# Substitutions in a minibinder against bacterial inosine-5'-monophosphate dehydrogenase

The site on this bacterial inosine-5'-monophosphate dehydrogenase combines hydrophobic helix faces and an aromatic loop with nearby charged side chains. A binder must cover the nonpolar surface without leaving polar groups buried and unpaired. All structures and binding effects described here are computed, and however plausible, none has been measured.

Target sequence: MYSPAKFASMIGKSVRTLQRWDLEGVFVAHRNQKNRRFYTHDQYLEYLGIKASEDKAKIVVYARVSSANQKQDLQNQIEALEKFCLANGYAVSEWCNEIGSGLNYKRKIFNRILEEIEMGKISKLVIAHKDRFVRFGLNILKALLKLMAVKLL

Starting binder, 90 residues: QDDSEDEEKIKKKIKRAQKIIKKLAKKIKKKAEGGSDDDDIDEIAELFEEAVDLLIELLRRAKKHGINLKKFINMLIRLLKLAEELEEMM

Predicted complex (target, then binder):
């Protein structure tokens, strides 16, 4: 059970906004025996689901190679992913790729994709060569994507 | 299901997961700065496995009890970024 002040804090909104949504019938508060507003955790999960459905759901393709001399491998990955998406009828919103590895390399594009997943903006993520996540990353990525209802292809 | 004991166990697991993530960040930073410790790789693998197991269990319990999942999602993202940094060095 959450007070309006607590619930507003949890979703990054004001108490006034919650009152307006309740009055408008858009997001209705529960009432206790003294007719005071309160919110449930189920309503928090509902809000998260509403926010995700209001954002444009994306299908994102991501491919990476370690160095520029692997550009033919990157092109081969892209071509394989294009055939896969055509065969499955996926309307890809964004084609992403990165070249780079090593200690100074930042996965700028992959980190942006992770941020969009956290925000609920992505519905499907297609990754070439999942084996690059074999030792530590794949189980973590699978758990995150399942939690956020993102299909990993 | 469980009573207030389950809530206490959740708090302990959160603290343990945070400690493991902090320890992983330090070990990976040290390795990135040229510290070549062969015995650290096995310890790092064990820490990742423990952190993953803890977070999966925390997510299961949090979902069952209707607890806010955002903190655990952020911890998973942190672990994934650490795993990517390590795997790029290997």
């Amino acid at each position: 059970m959450y007070s309006p002040a607590k619930f507003a804090s949890m979703i990054g909104k004001s108490v006034r906004t919650l009152q307006r949504w309740d009055l408008e019938g858009v997001f209705v508060a529960h009432r206790n025996q003294k007719n005071r507003r309160f919110y449930t955790h189920d309503q928090y999960l509902e809000y998260l689901g509403i926010k995700a459905s209001e954002d444009k759901a994306k299908i994102v393709v991501y491919a990476r190679v370690s160095s520029a001399n692997q550009k033919q491998d990157l092109q081969n990955q892209i071509e394989a992913l294009e055939k896969f998406c055509l065969a499955n009828g996926y309307a890809v919103s964004e084609w992403c790729n990165e070249i780079g590895s090593g200690l100074n390399y930042k996965r700028k594009i992959f980190n942006r994709i992770l941020e969009e997943i956290e925000m609920g903006k992505i519905s499907k993520l297609v990754i070439a060569h999942k084996d690059r996540f074999v030792r530590f990353g794949l189980n973590i990525l699978k758990a995150l994507l399942k939690l956020m209802a993102v299909k990993l292809l | 299901q469980d009573d207030s004991e389950d809530e206490e166990k959740i708090k302990k697991k959160i603290k343990r997961a945070q400690k493991i993530i902090k320890k992983l960040a330090k070990k990976i930073k040290k390795k990135a700065e040229g510290g070549s410790d062969d015995d650290d790789i096995d310890e790092i693998a064990e820490l990742f496995e423990e952190a993953v197991d803890l977070l999966i269990e925390l997510l299961r319990r949090a979902k069952k009890h209707g607890i806010n999942l955002k903190k655990f999602i952020n911890m998973l993202i942190r672990l994934l970024k650490l795993a990517e940094e390590l795997e790029e060095m290997m």

The starting design meets the target through its second and third helices and serves as the initial running best. Each step modifies the running best and is compared with it. Residues belong to the binder unless labelled as the target's.

## 1. L80N and K81M

Together, L80N and K81M are predicted to impair binding. In helix 3, L80 sits among target F110, L114, G137, I140 and L141, while K81 only grazes target N111 and L114. The variant has no reliable pose. A polar amide probably suits this hydrophobic patch poorly, although the two substitutions are not separated. Neither is kept.

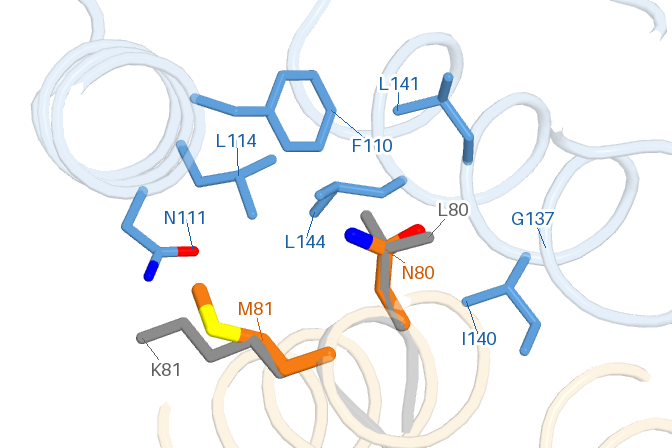
L80N and K81M overlaid on the earlier pose near target F110, L114 and I140, with old side chains gray, new ones orange and target residues blue. Here and below, any dashes link polar atoms that lie close in one sampled model; some don't hold up in repeat predictions, and the text doesn't count them.

## 2. E88D

With E88D, the modelled interaction gets stronger. E88, late in helix 3, forms a salt bridge with target R64 and rests against target S101. In a shifted pose, D88 pairs with both target R64 and R107, and E87 also pairs with target R107. The shorter acid may place its charge better between the arginines. This design becomes the running best.

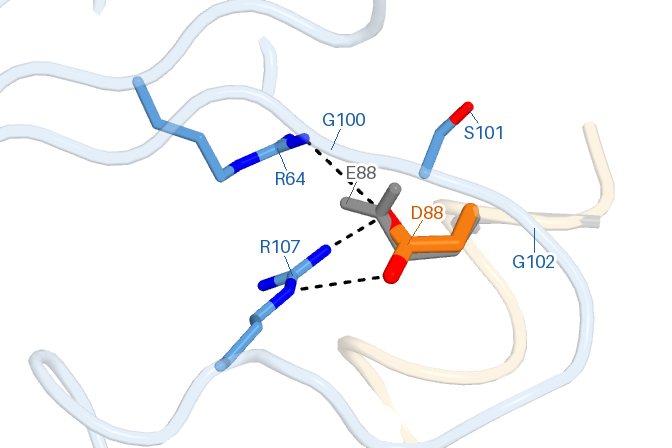
E88D beside target R64, S101 and R107.

## 3. A45G, I67V, E87H and M90I

The combination of A45G, I67V, E87H and M90I weakens the modelled interaction. E87 pairs with target R107 and touches target V134. A45 in helix 2 and I67 in a loop make only marginal contact, and M90 makes no lasting one. The variant cannot be placed with confidence. Glycine may loosen the helix and histidine removes a negative charge, but the cause is unresolved. The set is discarded.

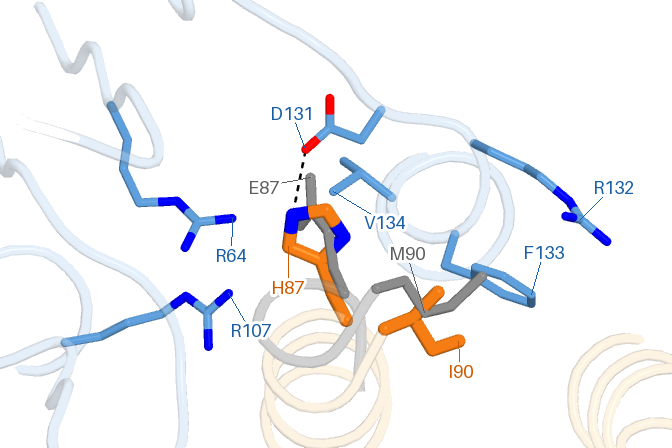
E87H and M90I near target R107, F133 and V134.

## 4. A62Y, N68R, L69S and L76I

A62Y, N68R, L69S and L76I leave predicted binding about the same. N68 and L69 originally lie against target L48. After the pose shifts, R68 hydrogen-bonds to the backbone of target E118, and S69 to that of target G25 and V26. Y62 reaches target V26, and I76 adds target L144 to the existing contact with target I140. These gains may be offset by losses, including I73 against target L147. The running best stands.

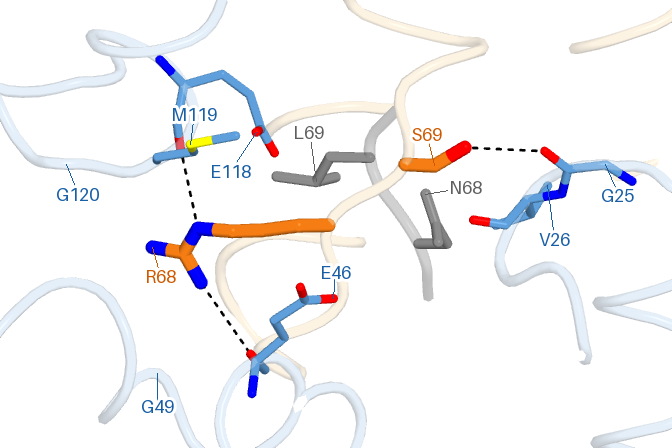
N68R and L69S near target G25, V26 and E118, with the old binder overlaid on the new pose.

## 5. L76V and L80M

L76V with L80M is predicted to impair binding severely. On helix 3, L76 covers target I140, and L80 covers target L114, G137 and L141. No dependable pose emerges for the variant. Both replacements are nonpolar, which suggests that shape matters here: valine has less reach, and methionine is unbranched and more flexible. Either could be responsible, and both are dropped.

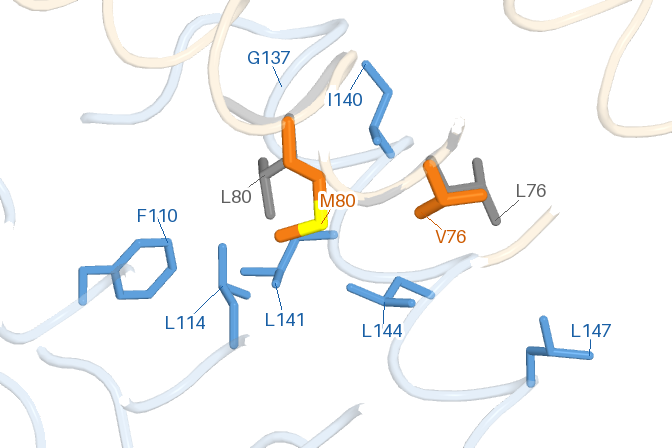
L76V and L80M overlaid on the earlier pose near target L114, I140, L141 and L144.

## 6. A32I and F48L

The modelled interaction is essentially unchanged by A32I and F48L. Position 32, in helix 1, stays clear of the target. In helix 2, F48 touches target F136 and I140, whereas L48 retains only the former. The pose shifts, bringing V52 onto target F136 and E49 into a salt bridge with target R135. An aromatic ring thus seems dispensable at position 48, but the pair is not adopted.

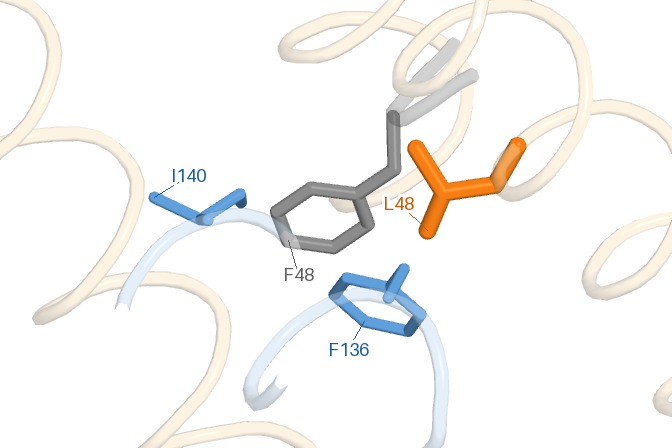
F48L beside target F136 and I140.

## 7. A62L, I77H, L79Q and D88E

Predicted binding falls sharply with A62L, I77H, L79Q and D88E. A62 has no stable contact, but I77 lies against target E118 and L144, and L79 against target I140. The variant lacks a credible pose. Making these helix 3 positions polar plausibly disrupts hydrophobic packing, while D88E reverses the substitution favored in step 2. The running best is retained.

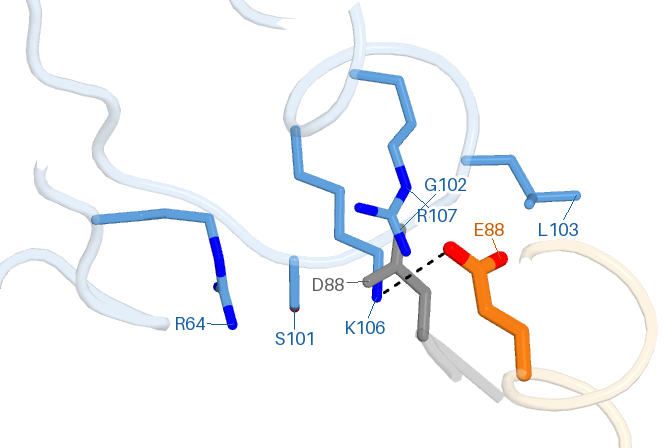
D88E near target R64, S101 and R107.

## 8. K64A and K81L

K64A and K81L have no appreciable effect on predicted binding. A64, in helix 2, gives up a faint contact with target I11 and G12. L81 keeps the lysine's contact with target L114 but loses target N111. As the pose shifts, E87 trades its salt bridge for a hydrogen bond to the backbone of target G137. Neither lysine appears essential, and neither substitution is carried forward.

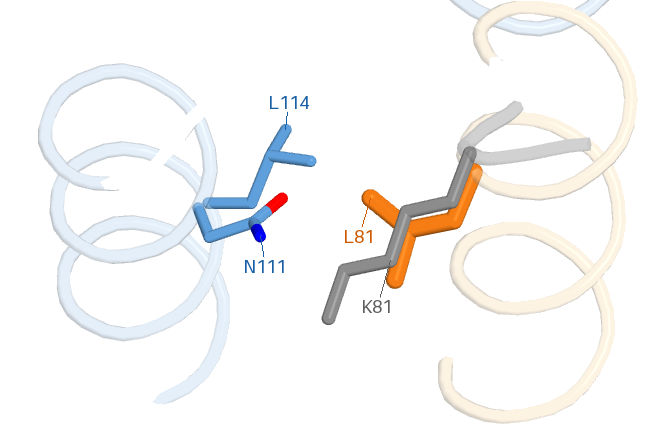
K81L beside target N111 and L114.

## 9. N68L, E84F, E85L and E87V

After N68L, E84F, E85L and E87V, the modelled interaction is about as strong as before. L68 loses contact with target L48. In a shifted pose, F84 adds target F133 to its neighbors, target R107 and F110, and L85 reaches target G102 and L103. V87 rests on target R132 and F133 instead of pairing with target R107. New packing may merely compensate for lost contacts, and the running best stays.

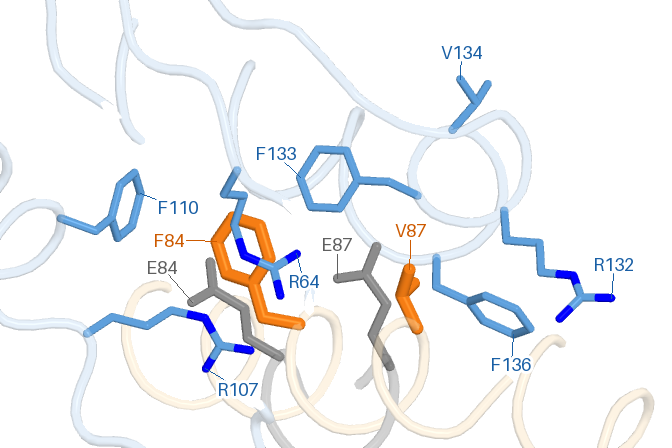
E84F and E87V near target R107, F110, R132 and F133.

## 10. I73V and N74R

I73V and N74R are predicted to improve binding greatly. Early in helix 3, I73 touches target I50 and L147, while V73 fits against target E118, L147 and M148. N74 hardly reaches target E118, but the longer, positive R74 forms a salt bridge with it. Elsewhere, L76 gains target L144 and E84 pairs with target R64, as E87 and D88 lose bridges to target R107 and R64, respectively. Charge pairing beside closer packing could explain the gain, though the individual contributions are unknown. The variant is the new running best.

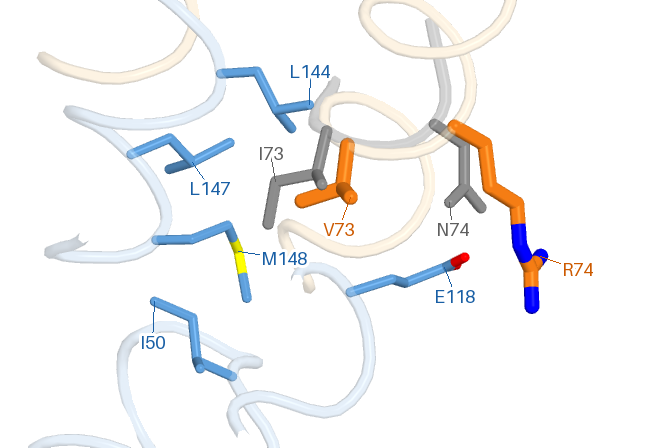
I73V and N74R near target E118, L147 and M148.

## 11. N68G and I77P

With N68G and I77P, the modelled interaction gets much weaker. The loop residue N68 only brushes target G49, whereas I77 nestles against target L114, E118 and L144. The variant has no well-defined pose. Proline lacks a backbone amide hydrogen and probably distorts helix 3, although glycine may also contribute. Both are discarded.

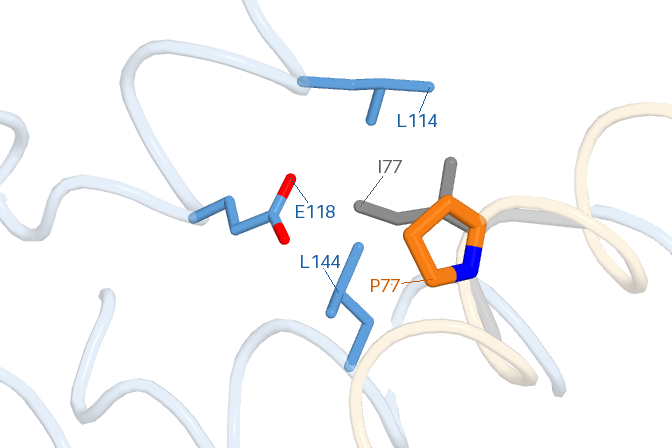
I77P overlaid on the earlier pose near target L114, E118 and L144.

## 12. N68D and F72R

N68D and F72R make little difference to predicted binding. D68 has no lasting contact, and R72 lies against target L147, which F72 only skims. D42 gains a salt bridge with target R135, while E84 loses its bridge to target R64. These peripheral positions appear to tolerate charge, but the running best is unchanged.

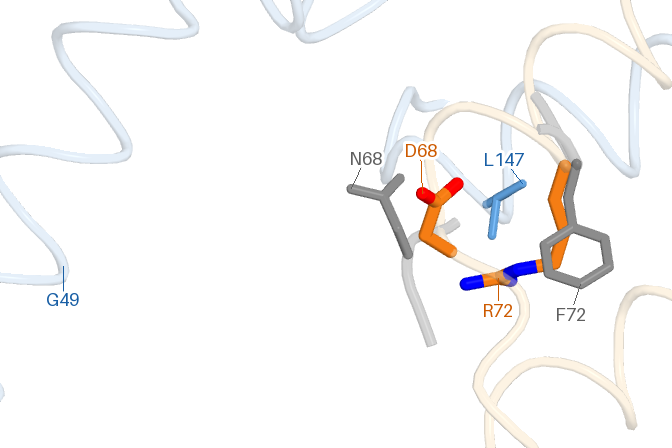
N68D and F72R near target G49 and L147.

## 13. A45Q

On its own, A45Q is predicted to impair binding. Both side chains touch target F136 from helix 2. The accompanying loss of contact between L69 and target L48 explains little, since it also occurs in neutral steps. A compact, helix-favoring methyl group may suit the ring better than a polar amide does. Alanine is kept.

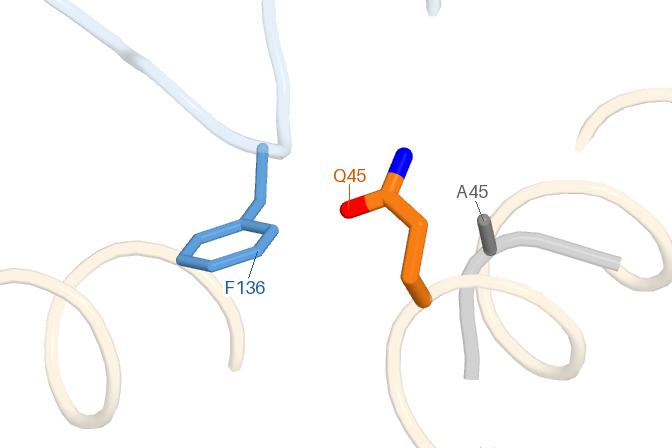
A45Q beside target F136.

## 14. E49Q, K63Q, E84T and E87N

E49Q, K63Q, E84T and E87N together strengthen the modelled interaction. From helix 2, Q49 lightly touches target R135, F136 and N139, and Q63 grazes target L147. T84 gives up the salt bridge to target R64 and lies against target R107 and F110. N87 moves from target V134 to target F136, touching it and hydrogen-bonding to its backbone. D88 regains target R64, and D42 pairs with target R135. Neutral polar groups may fit this aromatic edge better than clustered acids, but no substitution is isolated. All four enter the running best.

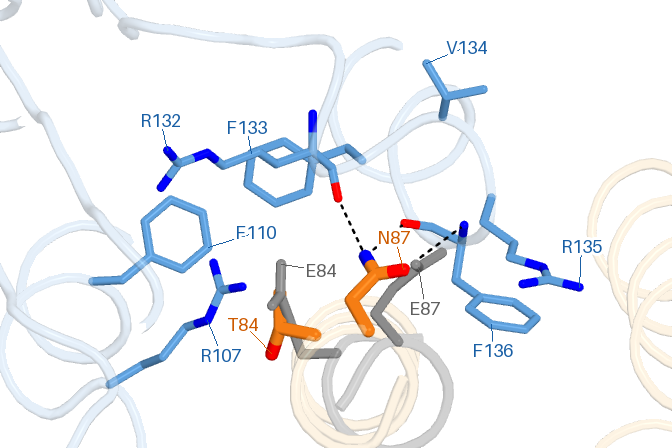
E84T and E87N near target R107, F110, V134 and F136.

## 15. V52M and L76Y

The modelled interaction gets weaker with V52M and L76Y. M52 keeps the valine's contact with target I140. L76 covers target I140 and L144, whereas Y76 lies against target A143, L144 and L147. Helix 2 loses the D42 salt bridge to target R135 and the D53 hydrogen bond to target N139. The larger side chains may displace that helix, and the pair is not kept.

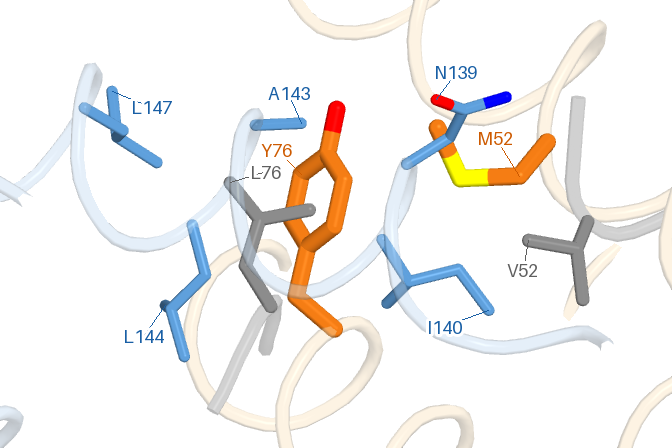
V52M and L76Y near target I140, A143, L144 and L147, with the old binder overlaid on the new pose.

## The resulting design

The best design is that of step 14, carrying E49Q, K63Q, I73V, N74R, E84T, E87N and E88D. Its interface is modelled with confidence, and it is predicted to bind far better than the starting design.

Final sequence: QDDSEDEEKIKKKIKRAQKIIKKLAKKIKKKAEGGSDDDDIDEIAELFQEAVDLLIELLRRAQKHGINLKKFVRMLIRLLKLATELNDMM

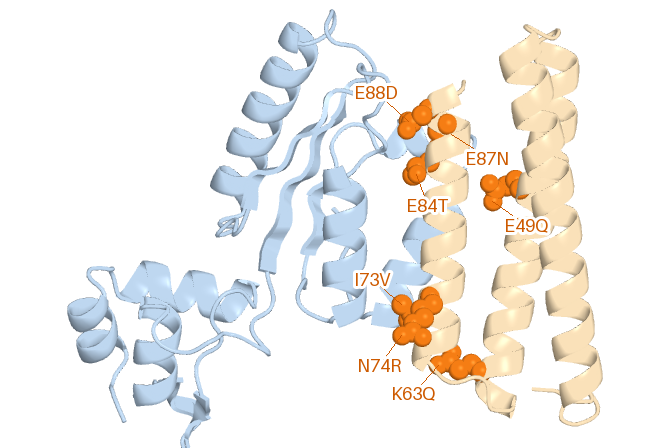
The final complex, with the target pale blue, the binder pale orange and side chains that differ from the start shown as orange spheres.

## What the target wants from a binder

The predictions favor a branched aliphatic core on helix 3. V73, L76, I77 and L80 cover the target surface formed by F110, L114, I140, L141, L144, L147 and M148, with V52 and I56 alongside from helix 2. Target F136 is enclosed by nonpolar residues, including A45, F48, A83 and L86, and its backbone offers a hydrogen bond to a neutral amide at position 87.

Around this core, the models favor complementary charges: arginine at 74 for target E118, aspartate at 88 for target R64 and R107, and aspartate at 42 for target R135. Only the benefit of D88 is shown in isolation.

The predictions disfavor glutamine at 45 and, on the evidence of combined substitutions, polar residues at 77, 79 and 80, proline within helix 3, and changes of size or shape at 52, 76 and 80, although isoleucine is tolerated at 76. Extra hydrophobic side chains at the rim bring no predicted gain in the combinations tried.